# Designing a minibinder against a Sulfurovum lipoprotein component

A tryptophan, the largest of the side chains, sits in a loop of our target, an ABC-type transport auxiliary lipoprotein component domain-containing protein from an uncultured Sulfurovum species. A 71-residue minibinder with three helices meets this loop, a neighboring strand and a partly charged helix. All structures and outcomes here are predictions of the interface, untested by experiment.

Target sequence: MKQLLLLSLLLLFTGCATKKFYTLGEELNIKPQTTYTQAINVVTVSIPKYLEEHKIVRQVSPYQIELLDKTYWLVPMEQKLTKILIEYLEQSMNNPNVHLYPWAGSHKSSTKVALHIKHFIASSKEVRLKANYKISHTDKRKEEVQYFETKIKSGKEVEAMMIAMEKAYLELLAQISATLIKNK

Starting binder: SEEEERRRRKAEARKRIALALEMVREDRSRLPSWMDPARDVLDHPDDDGYTEEELEEARELLRQLEAIERE

This is the structural model for those sequences.
């Protein structure tokens, strides 16, 4: 009798599911493409409201998203995507002067980058990223808007979703970097 | 409302400062590259038409970066 009660109690504890926390871009290692000497002023990345959600979401259909059970972002995605953008430009441009707007200094020659993410969501088969970005040059009084869209195949597992989301975001950042290099 | 919008701008400024501090703490070599522009903003406030809120944000950033420098 006492052994059956103890075994019962042990079975109750074996059913606990753990919370899982995920992030992107933990080890960014981008080969420099050029040396870009102008200060770059990054506006905080604009994200869709569902990426502000603490739980990770998945698209079920064109009309439905689901919140994944016990599956969370480790850090707020607005800040994380902004940090990755700064780090990407630092590395790809070999440029230590990539800062948050408005702290680029009073130099007349600076470049502002504003990234607006319209869609960034995983489904069972793919991750879709859709964005536009604006590059402004203070000395030339010149603005440019570019559009970006990609779809990356992904499995259903959350880790596969993260890998695909990271790949999609790095493709976007590579295009932003290429735009900056072309317009030097 | 104006008060609601000002609260929003202050919250956004605090988030920007928090991110900057995180990045500097991760890599202290960033310290000069973030401090020098903040100083330059404050030394030449009229050059780029900075608002008083933006200048106060730069003062707060610089104050906190100086605290990290002294650690």
């Amino acid at each position: 009798m006492k052994q059956l009660l103890l075994l019962s109690l042990l079975l109750l504890f074996t059913g606990c599911a753990t919370k899982k926390f995920y992030t992107l871009g933990e080890e960014l290692n981008i080969k420099p493409q050029t040396t870009y000497t102008q200060a770059i002023n990054v506006v905080t990345v604009s994200i869709p409201k569902y990426l502000e959600e603490h739980k990770i979401v998945r698209q079920v259909s064109p009309y439905q998203i689901e919140l994944l059970d016990k599956t969370y972002w480790l850090v707020p995605m607005e800040q994380k995507l902004t940090k990755i953008l700064i780090e990407y430009l630092e590395q790809s441009m070999n440029n230590p002067n990539v800062h948050l707007y408005p702290w680029a200094g009073s130099h007349k020659s600076s470049t502002k980058v504003a990234l607006h993410i319209k869609h960034f969501i995983a489904s069972s088969k793919e991750v879709r990223l859709k964005a536009n970005y604006k590059i402004s040059h203070t000395d030339k009084r010149k603005e440019e808007v570019q559009y970006f869209e990609t779809k990356i195949k992904s499995g259903k597992e959350v880790e596969a979703m993260m890998i695909a989301m990271e790949k999609a975001y790095l493709e976007l950042l590579a295009q932003i970097s290429a735009t900056l290099i072309k317009n030097k | 409302s104006e008060e609601e919008e000002r609260r929003r701008r202050k919250a956004e400024a605090r988030k920007r400062i928090a991110l900057a501090l995180e990045m500097v703490r991760e890599d202290r070599s960033r310290l000069p590259s973030w401090m020098d522009p903040a100083r330059d903003v404050l030394d030449h406030p009229d050059d780029d038409g900075y608002t008083e809120e933006e200048l106060e944000e730069a003062r707060e950033l610089l104050r906190q970066l100086e605290a990290i420098e002294r650690e």

Each candidate is made from the current lead, initially the starting binder, and compared with it. Mutations are always in the binder.

## Asp48His

Problem: What happens when histidine replaces this aspartate in a binder loop?

Solution: The candidate underperforms badly in silico. Asp48 rests against target Ser106, whereas the histidine version cannot be placed reliably on the target. A small acidic side chain may fit here better than a ring.

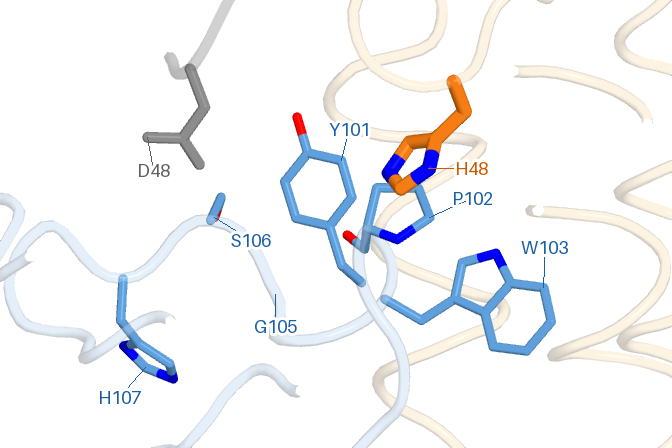
Asp48His overlaid on the lead's pose near target Ser106, with the old side chain gray, the new one orange and target residues blue. These views use one predicted model apiece and draw its polar contacts as dashes; the text goes by what most predictions agree on, which may be fewer bonds.

## Tyr50Met

Problem: How does methionine compare with tyrosine in the same loop?

Solution: It underperforms by a wide margin in silico. Tyr50 hydrogen-bonds to the backbone of target Gly105, and with methionine the docking becomes uncertain. Losing the ring, its hydrogen-bond donor or both could be responsible.

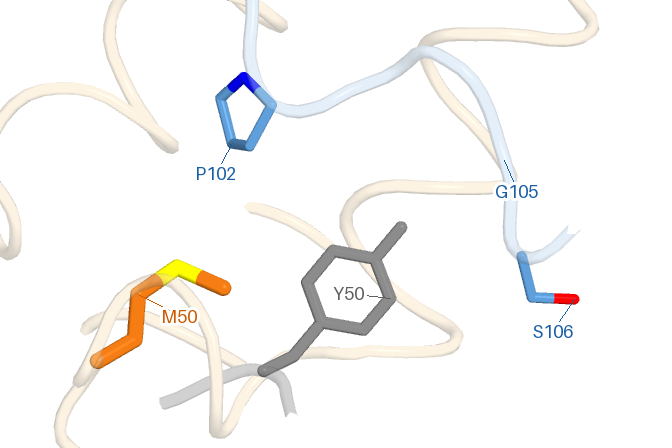
Tyr50Met overlaid on the lead's pose near target Pro102, Gly105 and Ser106.

## Glu57Val

Problem: What does valine do in place of this third-helix glutamate?

Solution: In silico, it underperforms severely. Both side chains lie against target Trp103, but binder Ala20 and Trp34 now lose that ring, and Glu54 leaves target Pro102. Binder Asp48 gains a hydrogen bond to target Ser106, yet the disturbed packing seems to matter more.

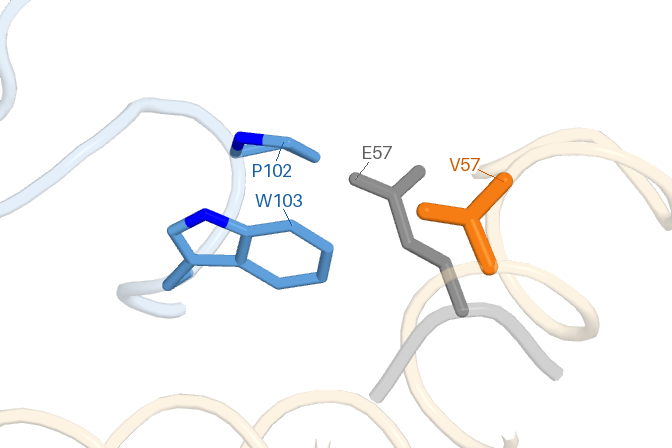
Glu57Val beside target Pro102 and Trp103.

## Glu22Gln + Asp47Glu + Leu61Glu

Problem: What follows from mutating the first helix, a loop and the third helix together?

Solution: The trio underperforms heavily in silico. In the lead, Glu22 forms a salt bridge with target Lys83, Asp47 grazes Ser106 and Leu61 leans on Trp103. The candidate has no dependable docked position. Removing a charge pair or putting an acid beside the ring could hurt, but the effects cannot be separated.

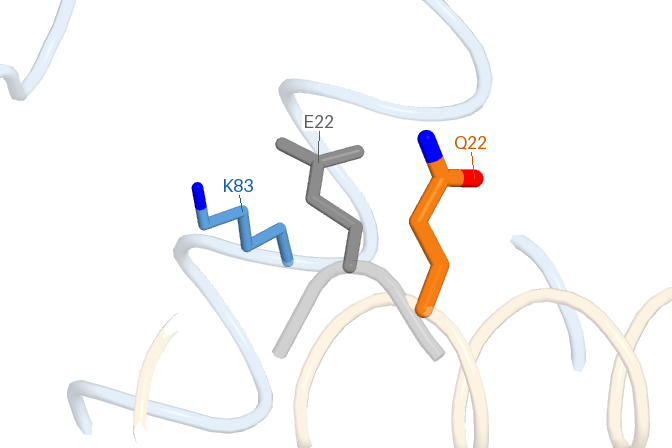
Glu22Gln overlaid on the lead's pose beside target Lys83.

## Pro37Gly

Problem: How does the second helix respond to trading a rigid proline for a flexible glycine?

Solution: This candidate outperforms the current lead in silico and replaces it. Pro37 sits against target His99 and Ala104, while glycine only skims residues 103 to 105. The gains appear elsewhere: binder Ser33 adds a hydrogen bond to target His99, Asp47 reaches His107 and Tyr50 settles on Pro102. The extra room or flexibility probably lets these neighbors fit better.

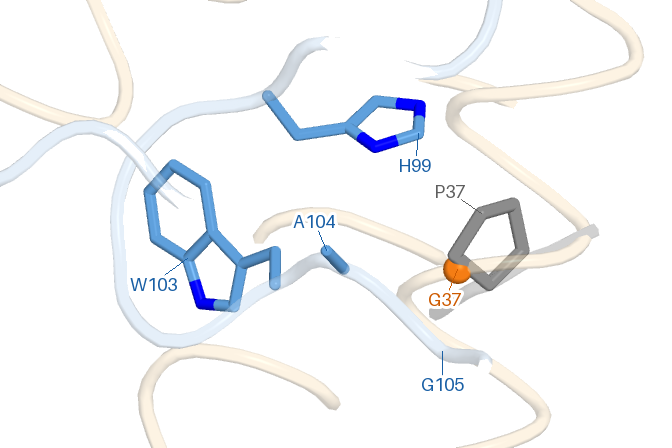
Pro37Gly near target His99, Trp103, Ala104 and Gly105.

## Ala20Gly

Problem: What difference does a methyl group make here in the first helix?

Solution: The candidate holds level in silico, so Ala20 stays. Alanine touches target Trp103, while glycine scarcely reaches it or Leu100. Binder Glu57 gains a hydrogen bond to Trp103 as Ser33 loses one to target His99, changes that may offset each other.

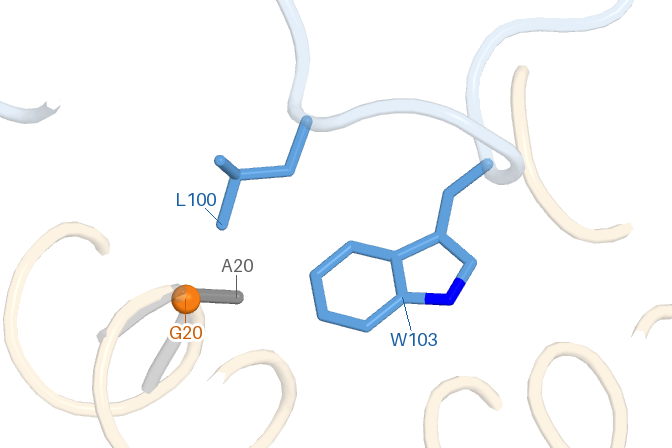
Ala20Gly near target Leu100 and Trp103.

## Arg16Val + Asp48Glu + Ala58Phe

Problem: How do two hydrophobic substitutions and a longer loop acid fare?

Solution: Together they underperform sharply in silico. Position 16 moves from target Trp103 to Leu100, and position 58 goes from grazing Trp103 to resting on Pro102. Position 48 is marginal with either acid. Binder Ile17 also loses Trp103, and Asp47 loses target His107. Poorer coverage of the tryptophan may contribute, though no single mutation can be blamed.

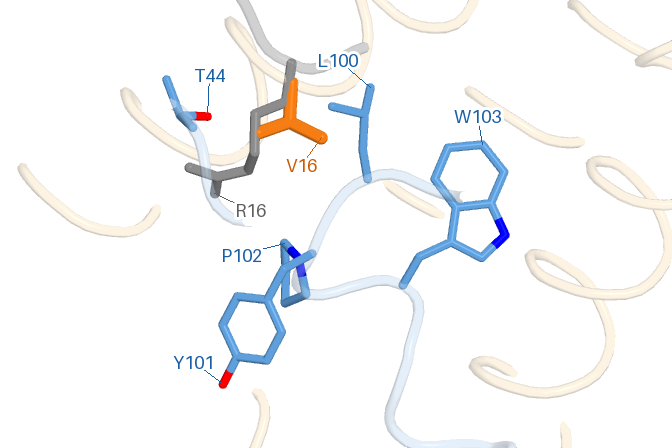
Arg16Val near target Leu100, Pro102 and Trp103.

## Glu22Pro + Asp40Gln + Glu54Ser

Problem: What comes of removing an acid from each helix?

Solution: The result underperforms greatly in silico. Pro22 gives up the salt bridge to target Lys83 and may strain its helix. Gln40 lacks the hydrogen bonds Asp40 makes to the backbone of target Ser106 and His107, and Ser54 lets go of Pro102. New contacts elsewhere apparently cannot compensate.

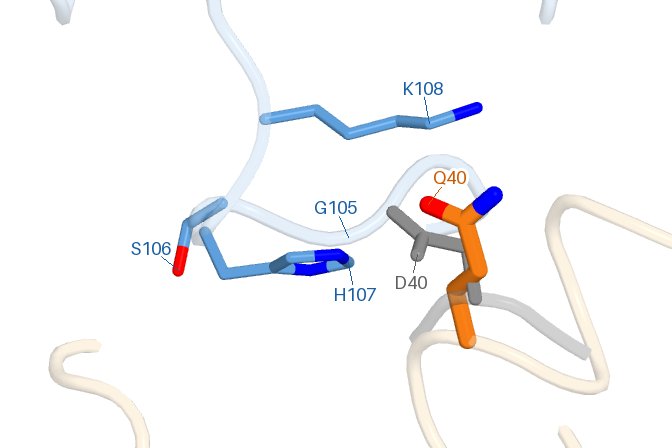
Asp40Gln near target Gly105, Ser106, His107 and Lys108.

## Asp47Glu

Problem: What does lengthening this loop acid do on its own?

Solution: In silico the two designs are about even, and Asp47 is retained. Aspartate lies against target His107, while glutamate only brushes it. This suggests that the other mutations drove the earlier trio's decline, although the lead has since changed.

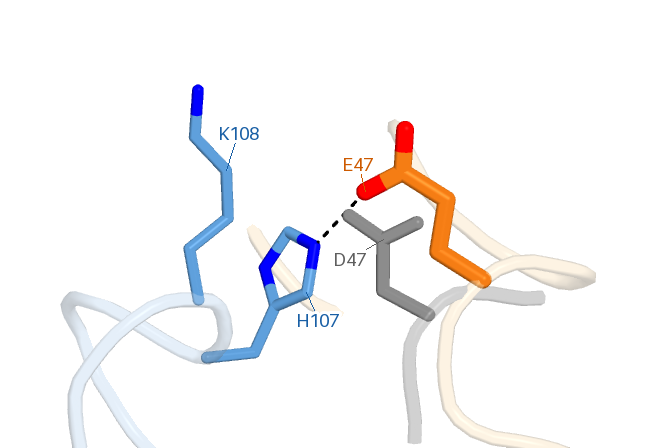
Asp47Glu near target His107 and Lys108.

## Ile17Val + Leu19Tyr + Glu26Gln

Problem: How does the first helix take these three substitutions?

Solution: The candidate underperforms drastically in silico. Val17 keeps isoleucine's contact with target Trp103. Tyr19, however, abandons leucine's seat on Thr82, Lys83 and Leu100 to hydrogen-bond with Glu78 and touch Gln79. Gln26 reduces a salt bridge with Lys83 to a hydrogen bond, and binder Glu22 loses its bridge too. The lost packing and charge pairing are both plausible causes.

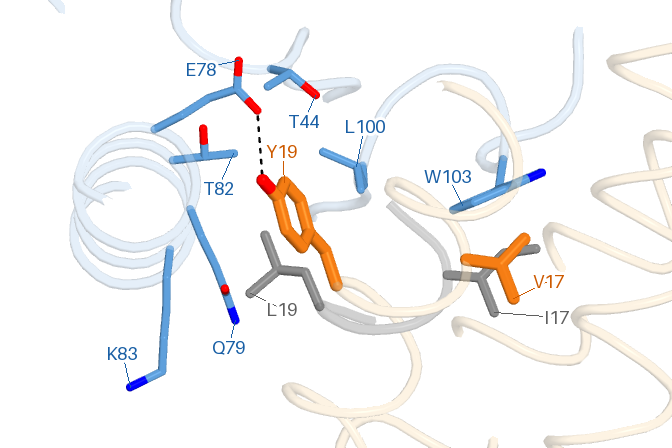
Leu19Tyr and Ile17Val near target Glu78, Gln79, Thr82, Lys83, Leu100 and Trp103.

## Glu57Trp

Problem: What does a large aromatic side chain do at position 57?

Solution: It underperforms in silico. Glutamate lies against target Trp103, but the new ring hardly meets it, and binder Tyr50 slips off target Pro102. With valine also faring poorly, the position seems to prefer glutamate's slender, polar side chain to hydrophobic ones.

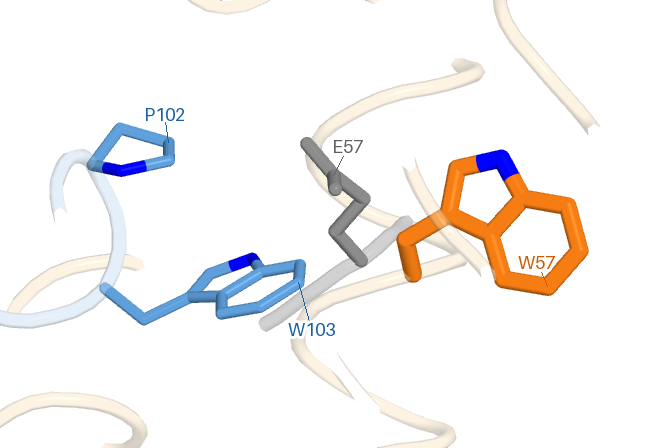
Glu57Trp beside target Pro102 and Trp103.

## Asp40Glu + Tyr50Ala + Glu57Arg

Problem: What results from lengthening an acid, trimming a ring and reversing a charge?

Solution: This combination underperforms the current lead in silico. Glu40 still touches target Gly105 but loses the backbone hydrogen bonds to Ser106 and His107. Ala50 forfeits tyrosine's packing and hydrogen bond at Pro102, and Arg57 keeps little hold on Trp103. Any of these losses might contribute.

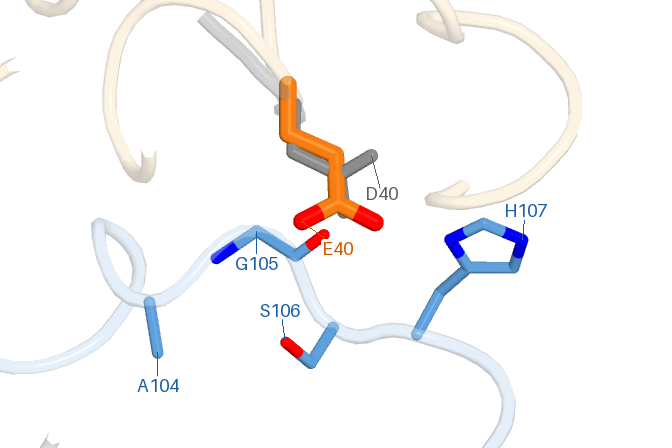
Asp40Glu near target Gly105, Ser106 and His107.

## Arg16Leu + Glu22His + Met23Phe

Problem: How do a leucine and two rings fare along the first helix?

Solution: In silico, the set underperforms. Leu16 preserves contact with target Trp103, and Phe23 adds Thr82 to methionine's partners, Lys83 and Ile86. But His22 drops the salt bridge to Lys83, and binder Leu19 shifts from target Thr82 and Lys83 toward Gln79. The added packing may not repay these losses.

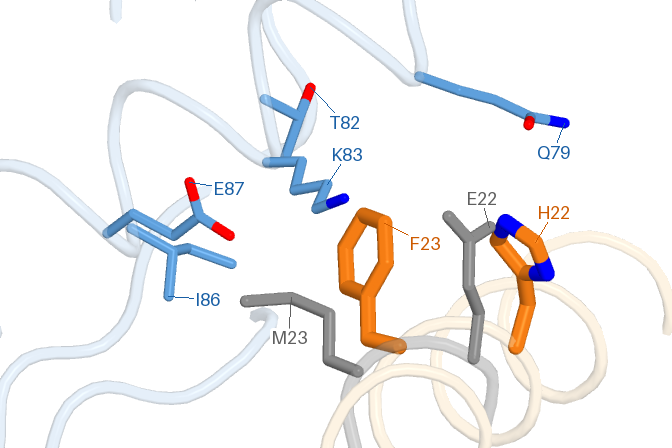
Met23Phe and Glu22His near target Gln79, Thr82, Lys83 and Ile86.

## Leu19Gly + Arg30Glu + Asp40Tyr

Problem: What happens with a glycine in the first helix, and an acid and a ring in the second?

Solution: The candidate underperforms steeply in silico. No trustworthy complex emerges. The mutations remove Leu19's packing on target Thr82, Lys83 and Leu100, replace Arg30's salt bridges to Glu87 and Glu90 with likely repulsion, and take away the aspartate that grips the target loop's backbone. Their separate costs are unknown.

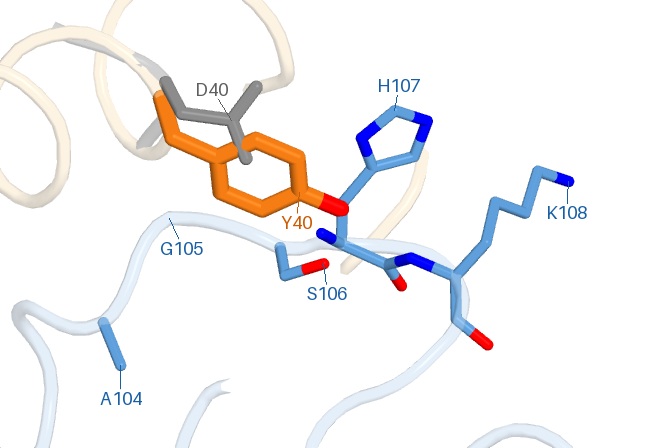
Asp40Tyr overlaid on the lead's pose near target Gly105, Ser106 and His107.

## Tyr50Trp

Problem: How does a different aromatic residue serve at position 50?

Solution: It roughly matches the current lead in silico, and Tyr50 stays. Tryptophan loses the hydrogen bond to target Pro102's backbone but lies against both Pro102 and Tyr101. Since methionine and the alanine combination fare worse, an aromatic ring appears to be the useful feature.

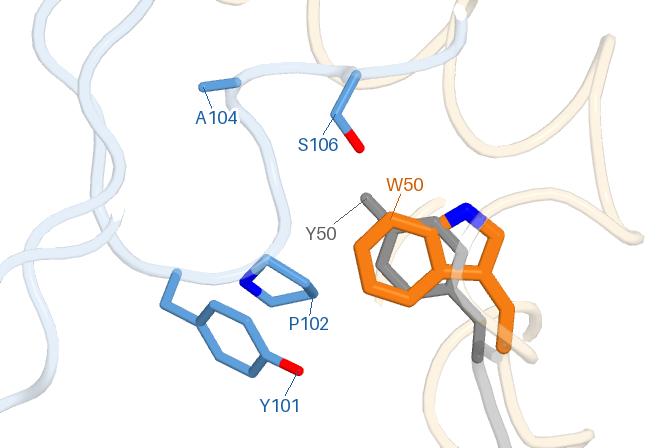
Tyr50Trp beside target Tyr101 and Pro102.

## Ser29Ala + Ala58Ser + Leu61Phe

Problem: What comes of removing a hydroxyl from the second helix while adding a hydroxyl and a ring to the third?

Solution: The candidate outperforms the current lead in silico, and all three mutations are kept. Ser58 hydrogen-bonds to target Trp103, which alanine only grazes, and Phe61 takes over leucine's packing on that ring. Position 29 makes no stable contact either way. Binder Arg16 moves from target Trp103 to Leu100, and Lys15 loses its salt bridge to target Glu78. Pairing polar and aromatic contacts at Trp103 may explain the gain, but no mutation is tested alone.

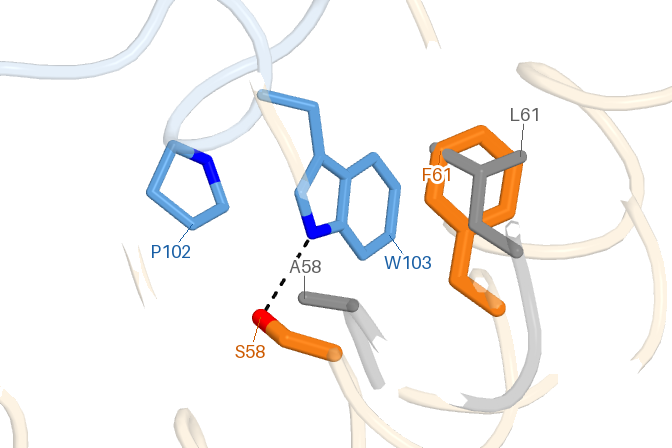
Ala58Ser and Leu61Phe beside target Pro102 and Trp103.

## What this target wants

The best design carries Ser29Ala + Pro37Gly + Ala58Ser + Leu61Phe. It far outperforms the starting binder in silico, and its interface is predicted with confidence.

Final binder: SEEEERRRRKAEARKRIALALEMVREDRARLPSWMDGARDVLDHPDDDGYTEEELEESREFLRQLEAIERE

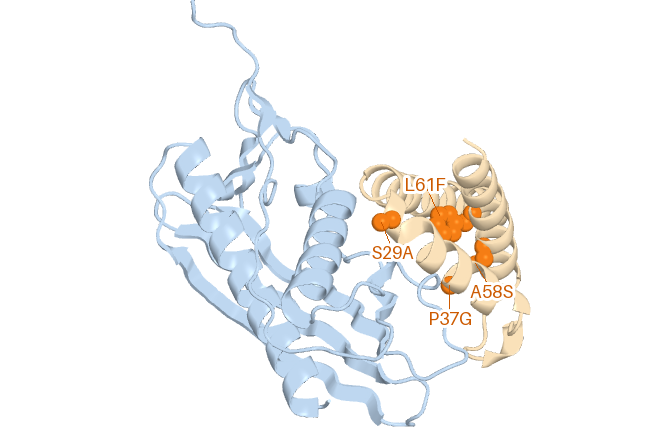
The final complex, with the target pale blue, the binder pale orange and side chains that differ from the start as orange spheres.

The predictions favor surrounding target Trp103 with binder Ile17, Ala20, Trp34, Glu57 and Phe61, with Ser58 supplying a hydrogen bond. Nearby, they favor glycine over proline at binder position 37 and an aromatic ring at 50, against target Tyr101 and Pro102.

Along the rest of that loop, the models favor short acids. Binder Asp40 holds the backbone of target Ser106 and His107, Asp47 bonds to His107 (glutamate is tolerated there), and Asp48 reaches Tyr101 and Lys112. On the target helix, binder Leu19 and Met23 provide nonpolar packing while Glu22 and Glu26 pair with target Lys83.

The predictions argue against histidine at binder position 48, methionine at 50, and valine or tryptophan at 57. They also discourage replacing Leu19, Glu22 or Asp40, although that evidence comes only from combined mutations.